The target was an ImmA/IrrE family metallo-endopeptidase from the Terrabacteria group, possibly a single domain of it.

Target sequence: MREASEIELIWAENLPDGVLGATNGKQIWLSSKQFQTERRCTLTHELVHIELGHDGCQPVAVEKQVCVEAARRLITIDQLRTWLPWALSMEELAECLWVDEDTLKARLENLTAEELQELSTVLSD

Starting nanobody, numbered sequentially along the chain: QVQLVESGGGLAKPGGSLRLSCVATGTIILLFTLGWYRQAPGKDRELVAEIDFFGRTNYADSVKGRFTISRDDAKNAVYLQMSDLKSEDTAVYYCNIVLKPGEDYDGDLPDYWGQGTRVTVSS

Computed backbone of the complex, before any changes:
Amino acid sequence: MREASEIELIWAENLPDGVLGATNGKQIWLSSKQFQTERRCTLTHELVHIELGHDGCQPVAVEKQVCVEAARRLITIDQLRTWLPWALSMEELAECLWVDEDTLKARLENLTAEELQELSTVLSD
Amino acid sequence: QVQLVESGGGLAKPGGSLRLSCVATGTIILLFTLGWYRQAPGKDRELVAEIDFFGRTNYADSVKGRFTISRDDAKNAVYLQMSDLKSEDTAVYYCNIVLKPGEDYDGDLPDYWGQGTRVTVSS
């Protein structure tokens, strides 16, 4: 069993272009050039990598699975039930959920049929 | 009750423009795929344009480059901007919404239709 206290968080100003975070399994590098909402999403994404035993680059399909898992952790079905009836746009919904829009899109695209049924009840007046 | 109300139809000349609007009440459209269909006399209803919650669009070949679908989730509305109208665009246009935020769903998804708005393009 891996202990979470062994994970070191490192803020970085010079990660490669387009890289917001990275991990080697024991350390997480986070770009210091991202907003707090983005930092939250990036940290969760890297933590999922660590929990799955990833310590380097992963195939595109695996990265997509990590994004979906991170989105599920950050956005519960109860939070969606709470905010969907009031949101005027995807941007506003992402702000209410305290996530970036890419995380929100990953969550919504991967709603299960059961989750969709739950949400349909709150979308109607 | 979910209701869709289309407007903006009417008479146009070839080469002209019209803008169709559809406003939904009784549901929030944010997660819906929104669409415009049309049916000319004696023909089957056909897809004209659709836009998903992500903003991805799909157009019938016959209207590509001439029609633009858009959504305004704050106003609970979907629009069809029609330009360079041709006589073959004459039809009743129907607004449709379907609750389909992803691709792989089996079974019945909530979907709703408007009553239609008539567009006539006379030569």

All structures and binding outcomes here came from computational prediction, not from measurement.

The first variant carried P101->G in CDR3, and predicted affinity fell. The proline had rested against target L116, whereas glycine only grazed that residue and the target's E109 and L111. Removing the ring probably cost both a hydrophobic contact and some loop rigidity. The starting design remained the current lead.

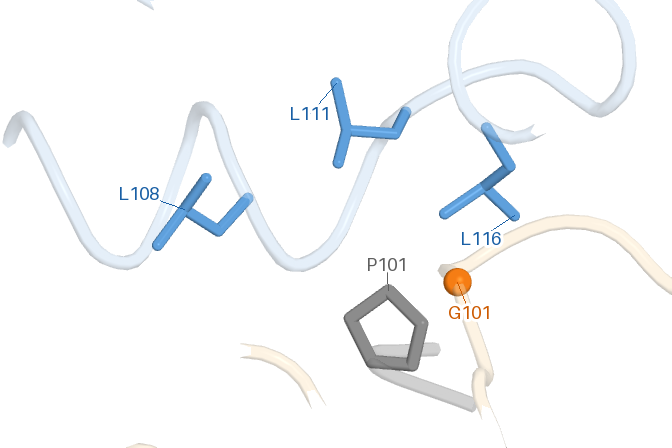
P101->G near target L108, L111 and L116, with the old side chain in gray, the new one in orange and target residues in blue. Only one of the repeated predictions is pictured each time, with dashes for its possible hydrogen bonds; the text counts only contacts that most of the models share.

Combining I28->V in CDR1 with Y105->E in CDR3 was predicted to be damaging. Valine kept the isoleucine's contact with target P85 and its backbone hydrogen bond to target L123. Glutamate, however, found no consistent partner where tyrosine had lain against target A113. That loss was the more visible change, although the pairing left the cause open.

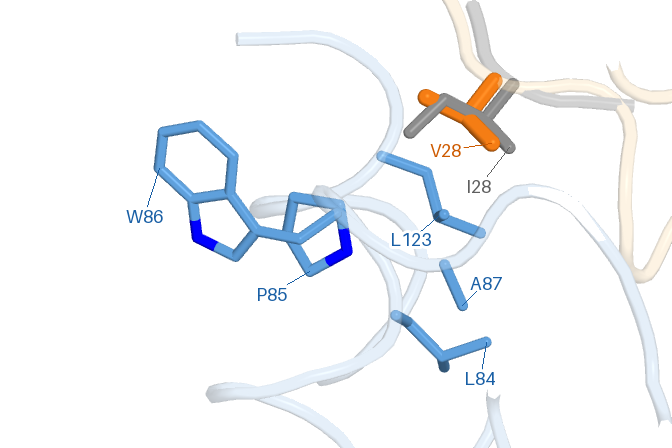
I28->V among target L84, P85, W86, A87 and L123.

With L30->R in CDR1 and F54->L in CDR2, the modelled interface deteriorated. Arginine still touched target M90 but gave up the leucine's contact with target S89. L54 kept the phenylalanine's contact with target K105 and also reached E109. Elsewhere, binder F53 came away from target M90, and framework A74 lost its backbone hydrogen bond to target L88, suggesting that this edge of the nanobody had loosened.

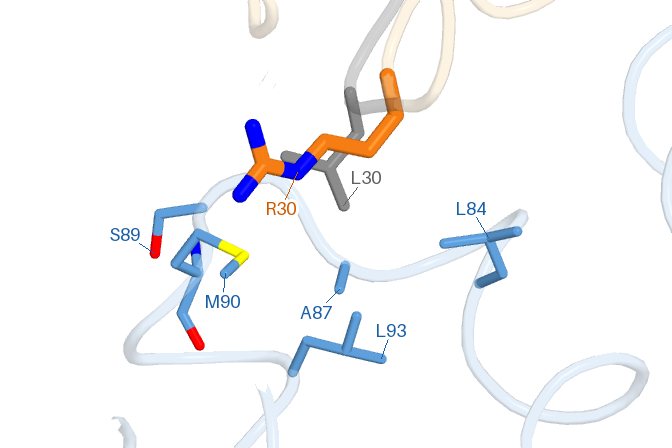
L30->R beside target L84, A87, S89, M90 and L93.

Next came L31->N in CDR1 with Y105->R, and predicted affinity dropped sharply. No reliable binding arrangement emerged. Binder L31 had nestled against target L84 and L108, a greasy spot that would offer an amide little hydrogen bonding. Arginine also put a charge where tyrosine had met target A113, so either mutation could have been responsible.

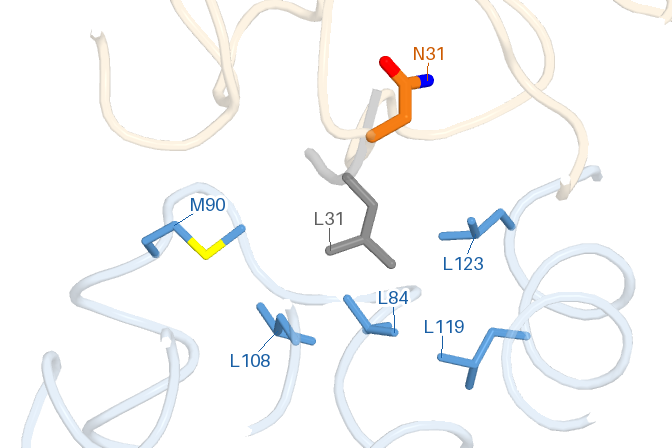
L31->N, overlaid on the earlier design's pose, with target L84, M90, L108, L119 and L123.

On its own, Y105->I ranked worse than the current lead. Isoleucine leaned on target L116 in place of A113. Binder I28 gained a contact with target L123, but the backbone bond between binder A74 and target L88 disappeared. Hydrophobicity alone apparently could not replace the tyrosine, whose shape or hydroxyl may have mattered.

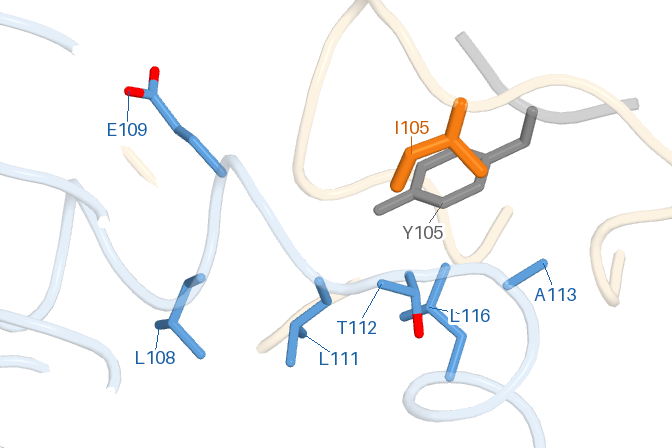
Y105->I near target L108, E109, L111, T112, A113 and L116.

L99->Y in CDR3 was predicted to be severely damaging. The leucine had sat against S120 and L123 on the target's C-terminal helix, and with tyrosine there the nanobody could not be placed with any certainty. A longer, rigid ring with a polar tip may not have fitted against that helix.

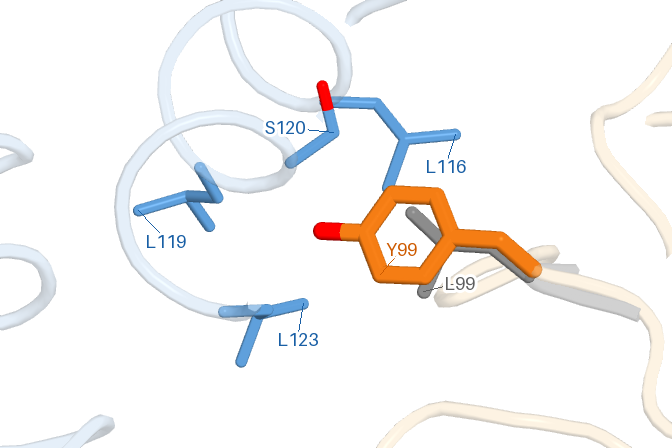
L99->Y, superimposed on the earlier design's pose, with target L116, L119, S120 and L123.

After F54->Q, predicted affinity decreased steeply, and no dependable complex was obtained. The phenylalanine had lain against target K105, and lysine offers a long hydrocarbon stretch below its charged tip. Glutamine presumably covered that surface poorly, even though a polar residue might seem a natural neighbour for lysine.

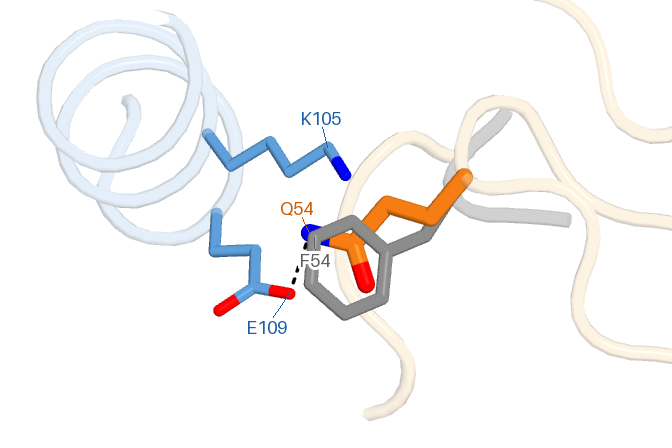
F54->Q next to target K105 and E109.

The variant pairing F32->L in CDR1 with Y105->W ranked far worse. Binder F32 had only brushed target L123, while Y105 had contacted target A113, and the new model was too uncertain to show what replaced either contact. F32 might have supported the nanobody's own loops, or tryptophan might have been too bulky. The starting design was still the current lead.

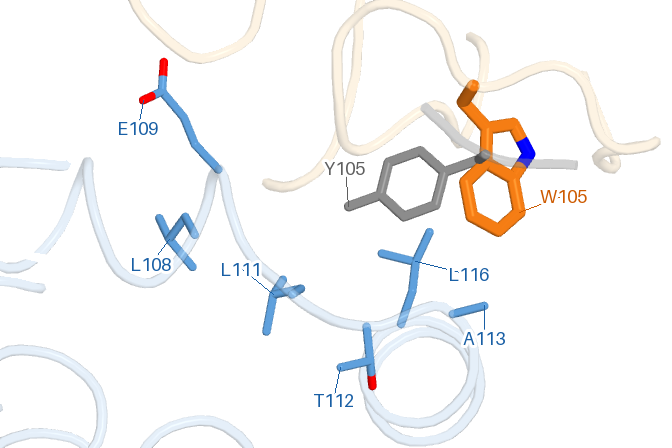
Y105->W, placed on the earlier design's pose, with target L108, E109, L111, T112, A113 and L116.

When L30->I was combined with G102->H in CDR3, predicted affinity rose. Isoleucine preserved the leucine's contacts with target S89 and M90. Glycine had hardly reached target E109, but histidine hydrogen-bonded to that residue's backbone, lay against target N110 and formed a backbone-to-backbone bond with target L111. These partners sit where a helix ends and turns into a loop, a place that often leaves backbone groups available.

Binder L31 also gained target L123, binder Y105 hydrogen-bonded to target Q117, and binder L109 reached target A113. The new contacts pointed toward the histidine, but neither mutation was tested alone. Both were carried forward in what became the current lead.

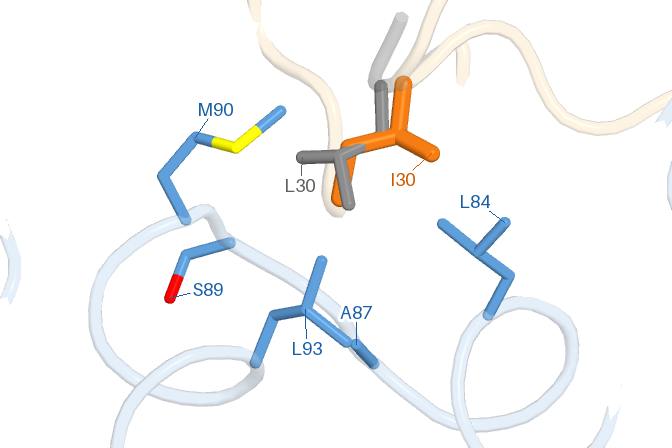
L30->I beside target L84, A87, S89, M90 and L93.

On that background, P101->F made the modelled interface deteriorate badly, leaving no trustworthy placement. The proline had by then been touching both A113 and L116 of the target. Since glycine had also fared worse, the position seemed to need proline's compact ring or its backbone constraint, and extra hydrophobic bulk was no substitute.

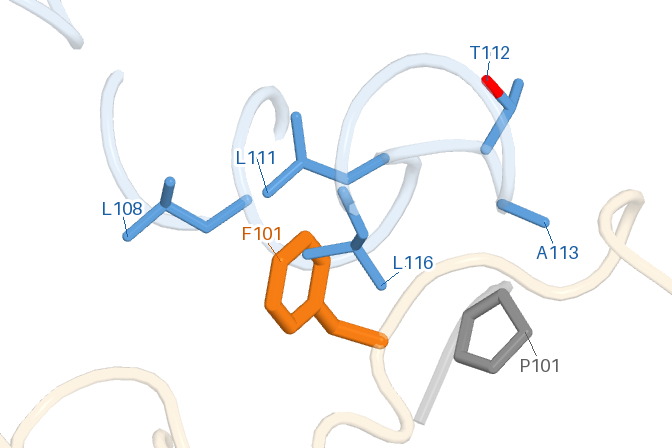
P101->F, overlaid on the earlier design's pose, with target L108, L111, T112, A113 and L116.

F53->L in CDR2 was predicted to be advantageous. Leucine met the same target residues as phenylalanine, M90 and L108, so the contacts did not explain the gain. A smaller, more adaptable side chain may simply have settled against them more easily. This variant became the current lead, now carrying I30, L53 and H102.

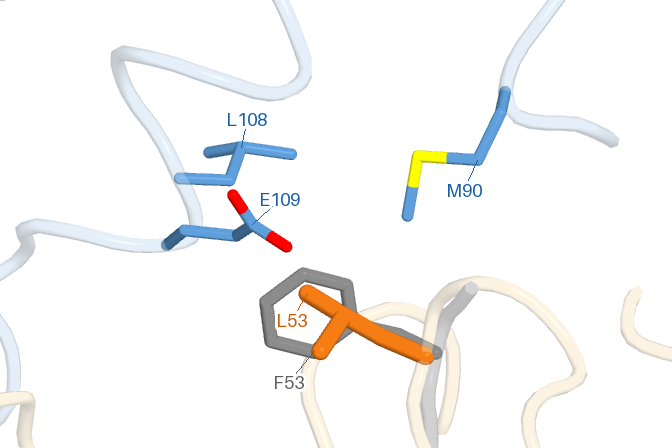
F53->L with target M90, L108 and E109.

Introducing F54->Y together with P110->G in CDR3 brought a large fall in predicted affinity, with no convincing bound arrangement. In the current lead, F54 contacted target K105, L108 and E109, and P110 rested on target S120. The added hydroxyl may have been hard to accommodate, or glycine may have left CDR3 too flexible. This variant could not separate the two.

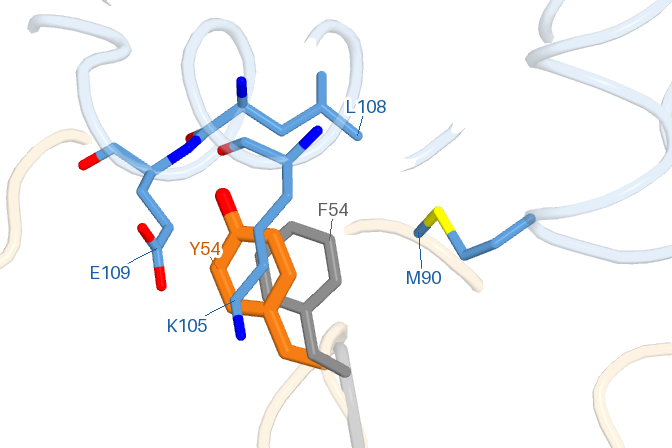
F54->Y, superimposed on the earlier design's pose, with target M90, K105, L108 and E109.

L53->Y with P110->T ranked much worse than the current lead. The nanobody adopted a different pose, in which tyrosine left the leucine's spot on target M90 and L108, hydrogen-bonded to the backbone of target L108 and L111, and lay against L111 and L116. Threonine lost the proline's contact with target S120 and only skimmed target S124. The new hydrogen bonds evidently did not make up for the arrangement that was lost.

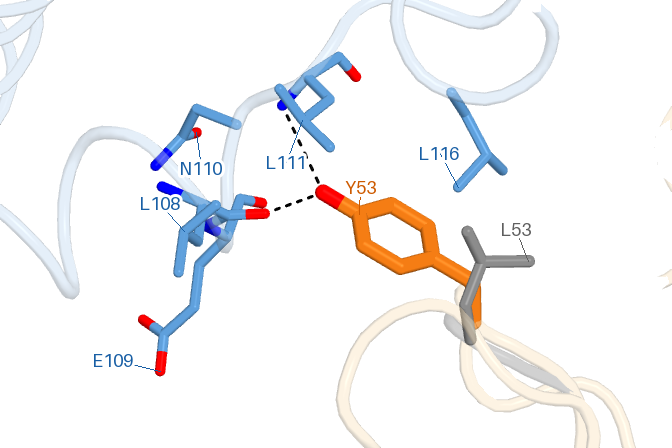
L53->Y, with the old binder overlaid on the new pose, near target L108, E109, N110, L111 and L116.

Predicted affinity decreased greatly with L31->E and P101->V, and the complex could not be modelled reliably. Glutamate put a charge where leucine had met target L84, L108 and L123, which would be costly to bury. Valine removed the proline ring that had touched target T112, A113 and L116. Both mutations echoed earlier losses at these positions, though their shares were unknown.

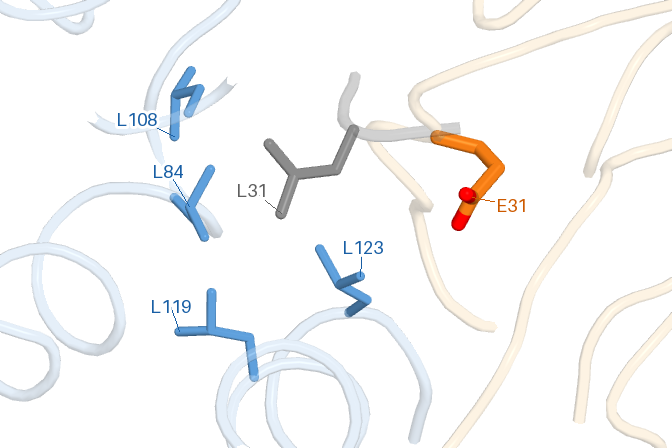
L31->E, placed on the earlier design's pose, with target L84, L108, L119 and L123.

R56->H in CDR2 was predicted to be highly damaging and gave no credible pose. The arginine had formed a salt bridge with target E109, despite lying near the like charge of target K105. Histidine is shorter and mostly neutral, so it probably could not maintain that bridge, which seemed to matter more than any relief from repulsion.

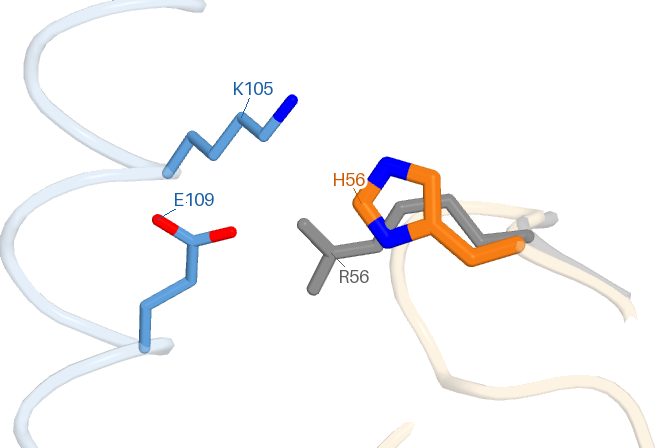
R56->H, overlaid on the earlier design's pose, with target K105 and E109.

The best design overall therefore combined L30->I, F53->L and G102->H. It ranked far better than the starting nanobody, although its predicted interface was only moderately confident.

Final sequence: QVQLVESGGGLAKPGGSLRLSCVATGTIIILFTLGWYRQAPGKDRELVAEIDLFGRTNYADSVKGRFTISRDDAKNAVYLQMSDLKSEDTAVYYCNIVLKPHEDYDGDLPDYWGQGTRVTVSS

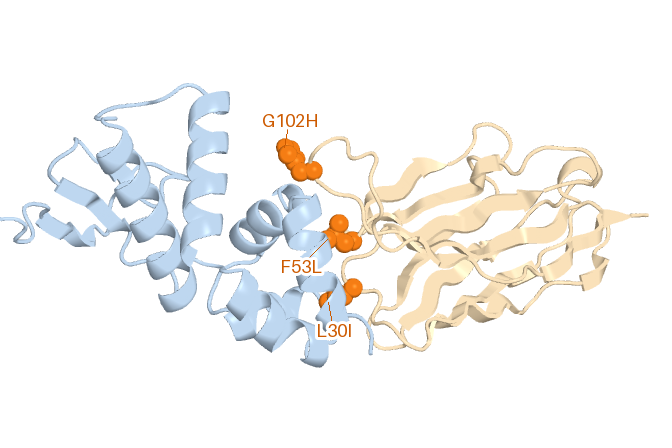
The final complex, with the target in pale blue, the nanobody in pale orange and the side chains that differ from the start as orange spheres.

Taken together, the predictions favored aliphatic side chains over the target's hydrophobic patch of L84, M90, L108 and L123. Binder I30, L31 and L53 covered it, while binder T27 and I28 hydrogen-bonded to the backbone of target L123. Around target K105 and E109, they favored phenylalanine at binder position 54 and arginine at 56. At the target's E109 to L111 turn, the best design used H102 to bond to the backbone, though that mutation was never isolated.

Along the target's C-terminal helix, the preferred CDR3 had leucine at 99, proline at 101 and tyrosine at 105, the last reaching target A113 and Q117. Binder L109 and P110 added to that surface, with P110 supported only by paired mutations.

The clearest things to avoid, according to the predictions, were a bulky aromatic at binder position 99 or 101, glycine at 101, isoleucine at 105, glutamine at 54 and histidine in place of the salt-bridging R56. Paired variants also argued, less firmly, against polar or charged residues at 30 and 31, charge at 105 and tyrosine at 53 or 54.